# A nanobody against a polymerase beta nucleotidyltransferase domain protein

The target is a polymerase beta nucleotidyltransferase domain-containing protein from Gammaproteobacteria.

Target sequence: MISVYGYGSYFKGSSQYKDIDILITHISTDYNSCLEVIALKKSIVNEIEGADVTILSCVAESEFNFIQQSRAILLSEFLQNTNNRILTELFDKVRGYKNITRHLNGTKTVG

Starting nanobody, numbered sequentially along the chain: EVQLVESGGGVVQPGGSLRLSCVASRILESSDAMAWYRQTPGNQRDWLATILNSGGTFYADSVKGRFTVSRDNAKNTVYLQMNSLRPEDTALYYCRDLTYNYWGQGTLVTVSS

Backbone model:
């Protein structure tokens, strides 16, 4: 299973973001799984301008609890292979945060 | 195939310092995250520090303030600067590729008077 998360200021609605921070986790780390996550990373970088993508094995992530500490949000899951429908949905979801960011800037909440 | 080679281990007195290096060679693309672990006889490998390619660093409580992880991407090398060494830091030290889940063979650090 491959999971894709968003973290950092972009996914929190900030107009002051530098990068679109994305985490990919994979359970299997055999050679084919590594090739698949590399290909997924390349697809994201090609489609999402400003993407900063980090790949972690699930074992490694759980050891220092990156998802919880960064307050990462789950964007997508790929159970076996990357599915073009799920991939298209992922890109639409990520781009949708740009629209949310614009709306938040226009209606900025006073703290 | 990923190959990781640690170096810089040795014998040092308590209070001393060492700098470990981990050089990576890969058929796959460069790792997004590298970490240092250590192992004493009869125990599991303990996580010590992680460095992300993006620059983020993370440390175990047992080494915060004494150990510093850094990297030189041009040399495909990750470093562990170990200061204020104690006898309990005696261990076999490993680097690990957290993206592809590969381990080095380790470098021995002995802290003794």
């Amino acid at each position: 299973m491959i999971s894709v998360y968003g973290y950092g200021s972009y996914f929190k609605g900030s107009s002051q973001y530098k990068d679109i921070d994305i985490l990919i986790t994979h359970i299997s780390t055999d050679y084919n799984s590594c090739l698949e996550v590399i290909a997924l990373k390349k697809s994201i970088v090609n489609e999402i301008e400003g993407a900063d993508v980090t790949i972690l094995s699930c074992v490694a992530e759980s050891e220092f609890n990156f998802i919880q500490q960064s307050r990462a949000i789950l964007l997508s899951e790929f159970l076996q292979n990357t599915n073009n429908r799920i991939l298209t949905e992922l890109f639409d979801k990520v781009r949708g945060y740009k629209n949310i960011t614009r709306h938040l800037n226009g209606t900025k909440t006073v703290g | 195939e990923v190959q990781l080679v640690e170096s810089g281990g040795g014998v040092v007195q308590p209070g001393g310092s060492l700098r470990l290096s981990c050089v990576a060679s890969r058929i796959l693309e460069s790792s997004d995250a590298m970490a240092w672990y250590r192992q004493t006889p009869g125990n599991q490998r303990d996580w010590l520090a992680t460095i992300l390619n993006s620059g983020g660093t993370f440390y175990a409580d047992s080494v915060k303030g004494r150990f510093t992880v850094s990297r030189d991407n041009a040399k495909n090398t990750v470093y562990l600067q170990m200061n204020s060494l104690r006898p309990e830091d005696t261990a076999l030290y490993y680097c690990r590729d957290l993206t592809y889940n590969y381990w080095g063979q380790g470098t021995l650090v002995t802290v003794s008077s």

All structures and binding effects described here are computed predictions, not measurements.

## The CDR3 backbone and its neighbors

With arginine in place of Ser54 and glutamine in place of Leu98, the nanobody is predicted to bind better. In CDR2, Ser54 only grazes the target's Asp52, whereas arginine forms salt bridges with Asp52 and Asp19. In CDR3, glutamine keeps leucine's contacts with the target's Ser57, Ala60 and Phe64. The new charge pairing is the likelier source of the gain, though neither swap is tested alone. This variant becomes the template for further swaps.

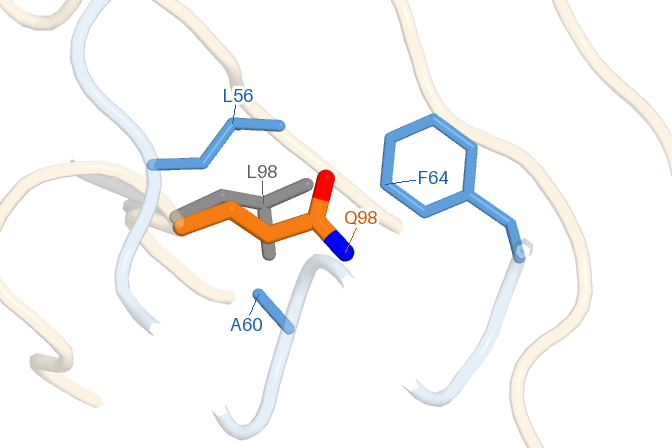
Glutamine in place of Leu98 near the target's Leu56, Ala60 and Phe64, with the old side chain gray, the new one orange and target residues blue. Only one of the repeated predictions is pictured each time, with dashes for its possible hydrogen bonds; the text goes by what most predictions agree on, which may be fewer bonds.

A variant with leucine in place of both Asp32 and Arg96, and valine in place of Thr99, is predicted to bind far worse. No reliable bound structure emerges. In the template, Asp32 of CDR1 and Arg96 of CDR3 form salt bridges with the target's Lys41 and Glu63, and Thr99 hydrogen-bonds to the target's Ile55 backbone. The hydrophobic replacements cannot supply those side-chain interactions.

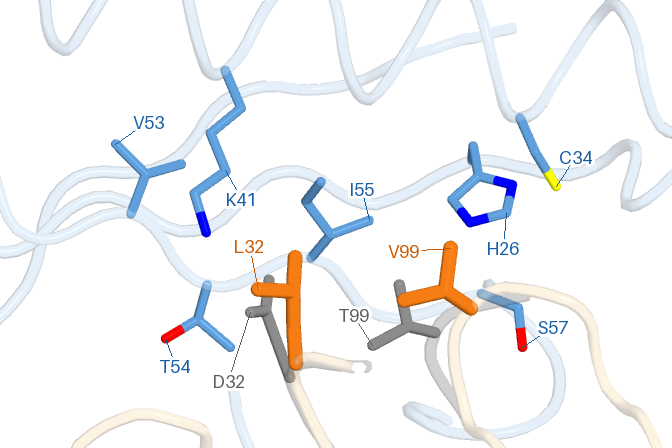
Valine in place of Thr99 and leucine in place of Asp32, with the target's His26, Lys41, Thr54 and Ile55.

Isoleucine in place of Thr50, together with asparagine in place of Arg96, gives far worse predicted binding. Position 50 in CDR2 still touches the target's Phe64, but the short, neutral asparagine loses arginine's contacts with Ala60 and Glu63. The nanobody's Phe58 also leaves the target's Phe66. The missing salt bridge is a plausible cause.

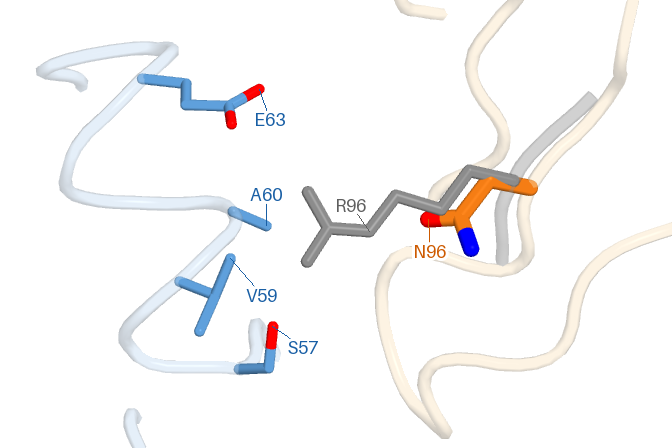
Asparagine in place of Arg96, with the target's Ser57, Val59, Ala60 and Glu63.

Serine in place of Thr99 and aspartate in place of Asn101 yield a variant predicted to bind better. Serine retains threonine's hydrogen bonds to the target's His26 and Ile55. Asn101 merely rests against the target's Thr29, while aspartate, a strong acceptor, adds hydrogen bonds to Thr29 and Ser57. These may outweigh a bond to Ser57 that the nanobody's Gln98 gives up. Both swaps enter the template.

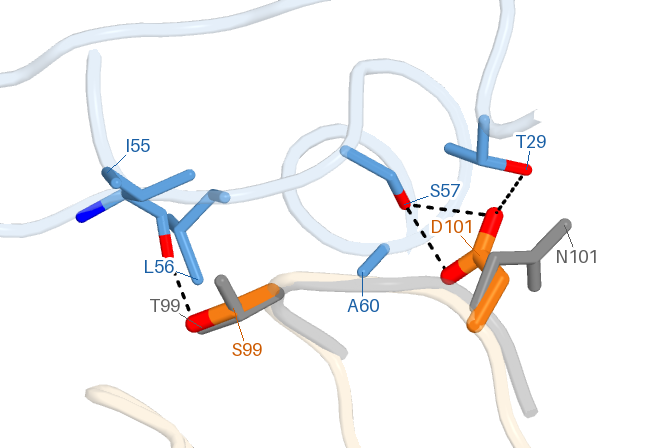
Serine in place of Thr99 and aspartate in place of Asn101, with the target's Thr29, Ile55 and Ser57.

## The acidic patch and the aromatic contacts

Leucine in place of Arg54, isoleucine in place of Phe58 and aspartate in place of Tyr100 are together predicted to bind far worse. The complex cannot be modelled with confidence. In this template Arg54 pairs with the target's Asp21 and Asp52, Phe58 of CDR2 lies against its Phe64 and Phe66, and Tyr100 of CDR3 covers its Cys34, Ile38 and Ile55. Losing the positive charge, losing the rings or putting an acid on a hydrophobic patch could each contribute.

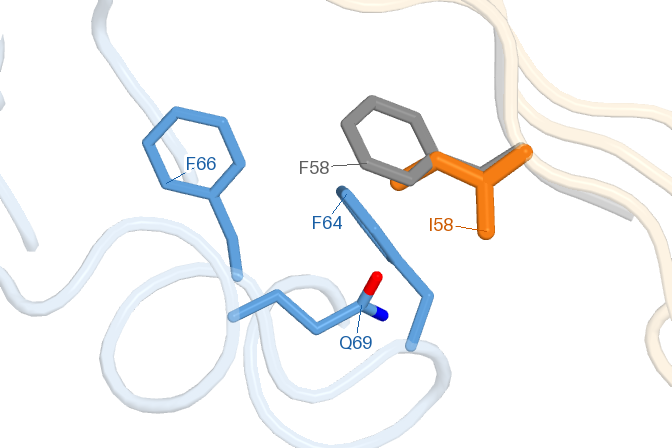
Isoleucine in place of Phe58, with the variant laid onto the earlier design's pose beside the target's Phe64, Phe66 and Gln69.

With asparagine in place of Arg54 and alanine in place of Gln98, predicted binding is about the same. Asparagine trades the salt bridges for a hydrogen bond to the target's Asp52. Alanine keeps the backbone-to-backbone bond with the target's Ser57 and touches Phe64 instead of Ala60, and the nanobody's Ala35 also meets Phe64. Position 98 seems to work largely through its backbone. The template stays as it is.

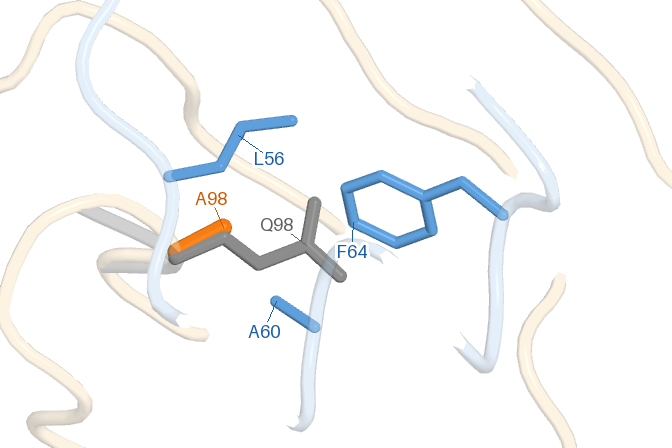
Alanine in place of Gln98, with the target's Leu56, Ala60 and Phe64.

Far worse binding is predicted for leucine in place of Asp32 combined with tryptophan in place of Ser99. No dependable pose is found. Both original residues are small and hydrogen-bond to the backbone of the target's Ile55, so larger, more hydrophobic side chains may keep the loops from approaching that strand.

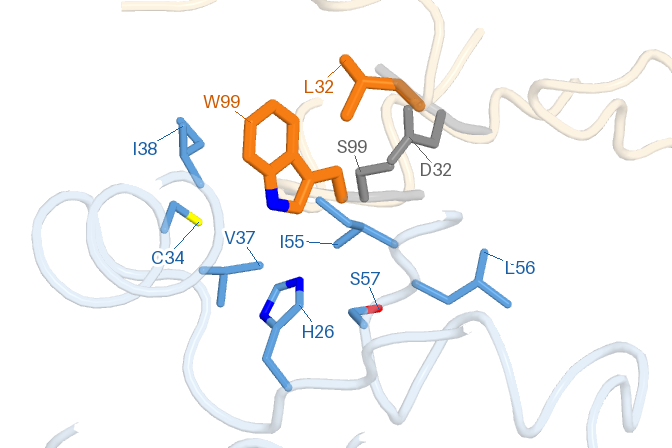
Tryptophan in place of Ser99 and leucine in place of Asp32, with the target's His26, Cys34, Ile38 and Ile55.

The variant carrying leucine in place of Phe58 and isoleucine in place of Arg96 is predicted to bind worse. Leucine reaches the target's Phe64 but not Phe66, whereas the broader ring spans both. Arg96 only brushes the target around Glu63 in this template's model, and isoleucine makes no lasting contact. The nanobody's Asp101 also loses its bond to the target's Ser57, so the cost may be spread out.

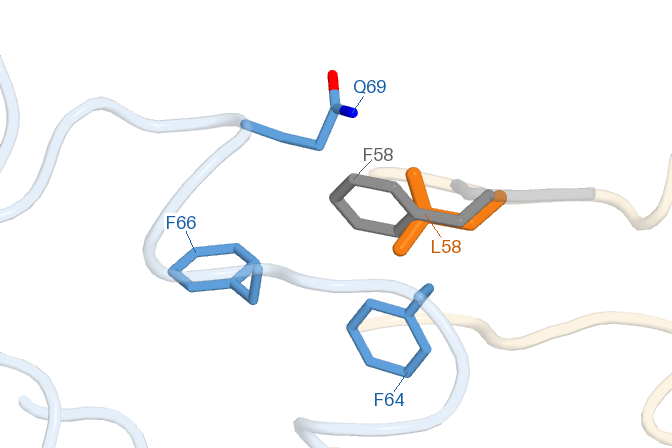
Leucine in place of Phe58, with the target's Phe64, Phe66 and Gln69.

Tyrosine in place of Ser99 and phenylalanine in place of Tyr100 make the predicted binding far worse. The model gives no trustworthy pose. Phenylalanine keeps a ring suited to the target's Cys34, Ile38 and Ile55, so suspicion falls more on the bulk added at position 99, where serine sits close to the target's His26 and Ile55.

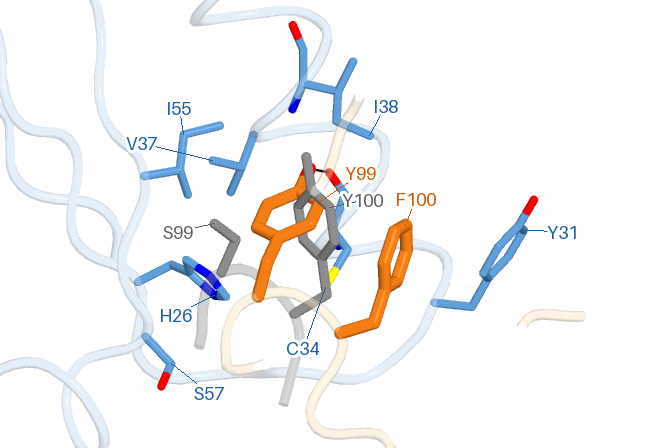
Tyrosine in place of Ser99 and phenylalanine in place of Tyr100, with the target's His26, Cys34, Ile38 and Ile55.

## CDR1 and CDR2 along the target's strand

A variant with threonine in place of Asp32, leucine in place of Thr50 and valine in place of Leu52 is predicted to bind far worse. Threonine keeps aspartate's contacts with the target's Thr54 and Ile55, and the nanobody's Glu29 moves from the target's Lys42 to take over the salt bridge with Lys41. Leucine still touches the target's Phe64, but Val52 meets Thr54 instead of Phe66, and the nanobody's framework Tyr37 fits less closely against the target's Glu63. A disturbed fit around the target's phenylalanines may be responsible.

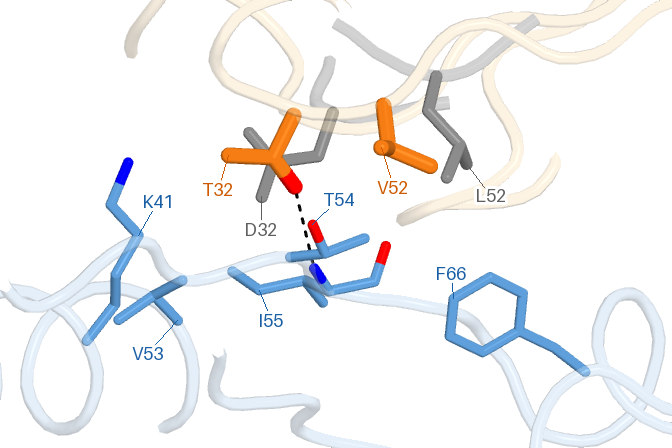
Threonine in place of Asp32 and valine in place of Leu52, with the target's Lys41, Thr54, Ile55 and Phe66.

Methionine in place of Leu28 and asparagine in place of Asp32 leave predicted binding essentially unchanged. The flexible methionine extends this CDR1 contact from the target's Ile38 to Tyr31 and Cys34. Asparagine holds none of aspartate's contacts, although the nanobody's Glu29 again switches to the target's Lys41. Gains and losses may cancel, and neither swap is kept.

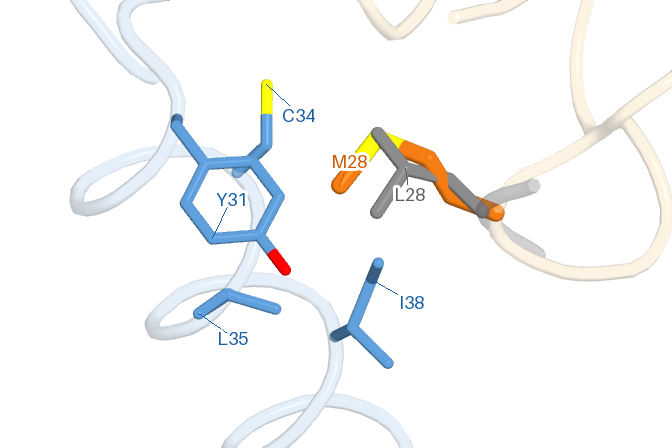
Methionine in place of Leu28, with the target's Tyr31, Cys34, Leu35 and Ile38.

With threonine in place of Asp32 and arginine in place of both Asn53 and Gly56, the nanobody is predicted to bind better. Threonine preserves the contacts with the target's Thr54 and Ile55, Glu29 of the nanobody picks up the target's Lys41, and the nanobody's Gln98 gains contact with the target's Leu56. Asn53 and Gly56 have no stable contacts; Arg53 has none either, and Arg56 just grazes the target's Tyr7. The contacts do not clearly explain the gain, though extra positive charge near the target's aspartates might help. This variant becomes the template.

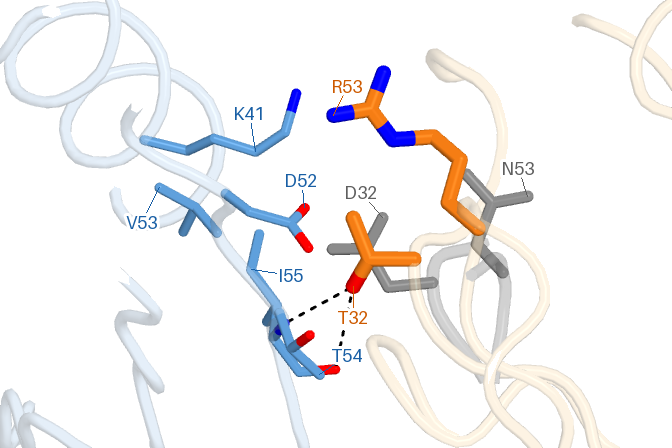
Threonine in place of Asp32 and arginine in place of Asn53, with the target's Lys41, Asp52, Thr54 and Ile55.

## CDR3 and the flanking helices

Worse binding is predicted with asparagine in place of Thr50 and serine in place of Asp101. Asparagine still touches the target's Phe64. The shorter serine stays against the target's Thr29 but loses the hydrogen bond to Ser57, while the nanobody's Arg96 and Gln98 slip off the target's Ala60 and Leu56. This suggests a looser CDR3, despite a new salt bridge from the nanobody's Arg53 to the target's Asp52.

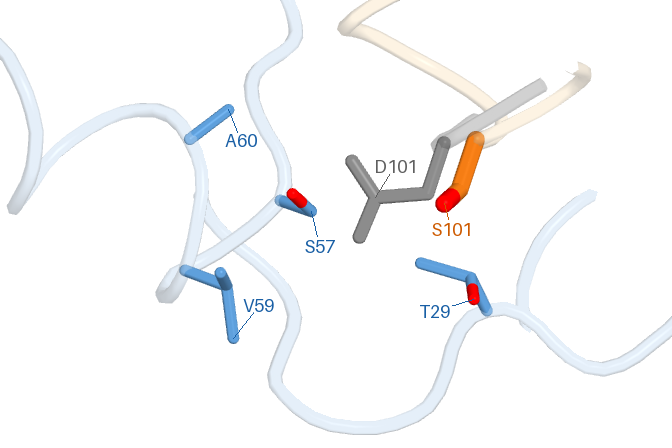
Serine in place of Asp101, with the target's Thr29, Ser57, Val59 and Ala60.

Glutamine in place of Arg96, paired with threonine in place of Ser99, is predicted to bind far worse. Threonine reproduces serine's contacts and is present in earlier well-formed complexes, which points to position 96. Glutamine loses the target's Ala60 and the salt bridge to Glu63, and the nanobody's Tyr37 stops hydrogen-bonding to that glutamate. Polarity without charge appears insufficient here.

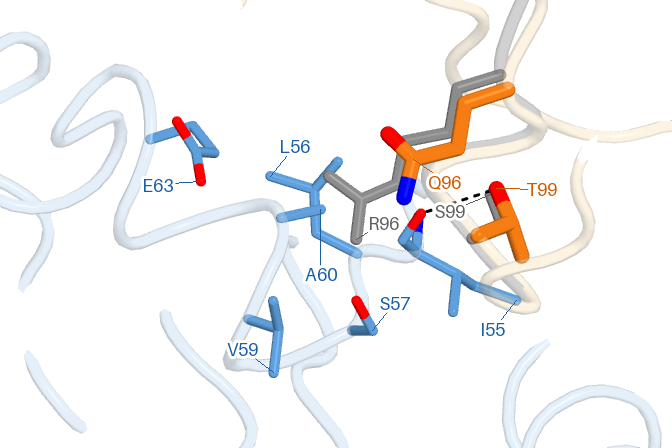
Threonine in place of Ser99 and glutamine in place of Arg96, with the target's Ile55, Ser57, Ala60 and Glu63.

Phenylalanine in place of Arg54 and asparagine in place of Tyr100 give a variant predicted to bind worse. Phenylalanine lies against the target's Asp52 but cannot keep the salt bridge to Asp19. Asparagine touches only the target's Cys34, giving up Ile38 and Ile55, and the nanobody's Leu28 also leaves Ile38, where its Ser30 now sits. Both swaps plausibly mismatch their surroundings.

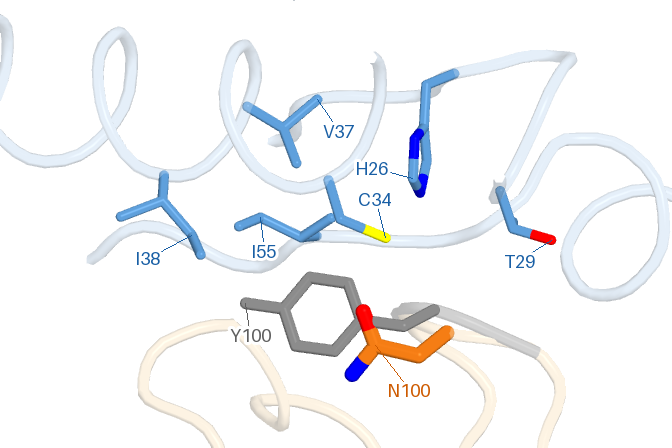
Asparagine in place of Tyr100, with the target's Cys34, Val37, Ile38 and Ile55.

When the nanobody carries asparagine in place of Phe58 and arginine in place of Asp101, it is predicted to bind far worse. Asparagine hydrogen-bonds to the backbone of the target's Phe64 but abandons Phe66. Arginine stays by the target's Thr29 without aspartate's bond to Ser57. The nanobody's Arg96 also loses the target's Ala60 and Glu63, and new contacts elsewhere apparently fail to compensate.

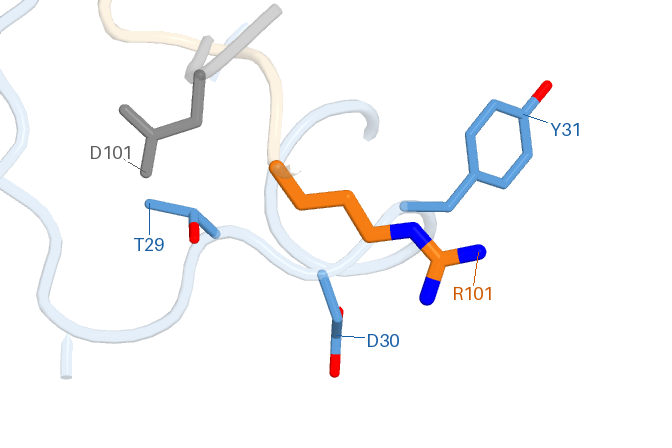
Arginine in place of Asp101, with the old binder laid onto the new pose beside the target's Thr29, Asp30 and Tyr31.

Asparagine in place of Leu28, histidine in place of Leu52 and tyrosine in place of Ser99 lead to far worse predicted binding. No convincing complex forms in the model. Polar side chains replace leucines that contact the target's Tyr31, Ile38 and Phe66, and position 99 again receives a large ring. Any of these could be responsible.

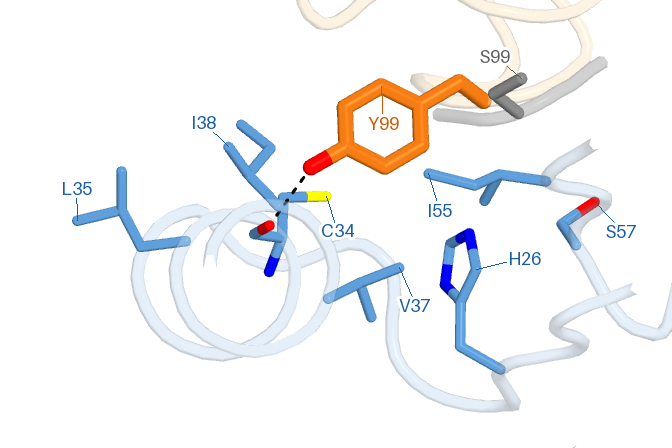
Tyrosine in place of Ser99, with the target's His26, Cys34, Ile38 and Ile55.

## What the target wants from a binder

The best design is the template carrying Thr32, Arg53, Arg54, Arg56, Gln98, Ser99 and Asp101. It has a confidently modelled interface and is predicted to bind far better than the starting nanobody.

Final sequence: EVQLVESGGGVVQPGGSLRLSCVASRILESSTAMAWYRQTPGNQRDWLATILRRGRTFYADSVKGRFTVSRDNAKNTVYLQMNSLRPEDTALYYCRDQSYDYWGQGTLVTVSS

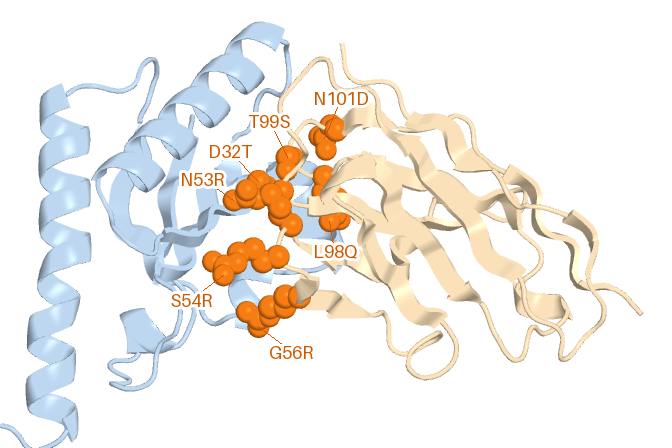
The whole final complex, with the target pale blue, the nanobody pale orange and side chains that differ from the start as orange spheres.

Because the swaps come in groups, the preferences of single positions are inferences. The predictions favor a CDR3 held close to the target's Ile55 to Ser57 strand. That means backbone bonding at position 98, where the side chain can vary, a small hydroxyl residue at 99 and aspartate at 101. Arg96 and Tyr37 meet the target's Glu63, and every variant lacking Arg96 is predicted to bind worse.

On the hydrophobic patches, the predictions favor Tyr100 and leucine or methionine at 28 against the target's Ile38 region. They favor Phe58, Leu52, Thr50 and framework Trp47 against the target's Phe64 and Phe66. Arginine, or possibly asparagine, at 54 suits the target's aspartates. Position 32 accepts aspartate, threonine or asparagine, with Glu29 able to pair with the target's Lys41.

The models argue against large rings at 99, leucine at 32, hydrophobic residues at 54, and giving up the rings at 58 and 100.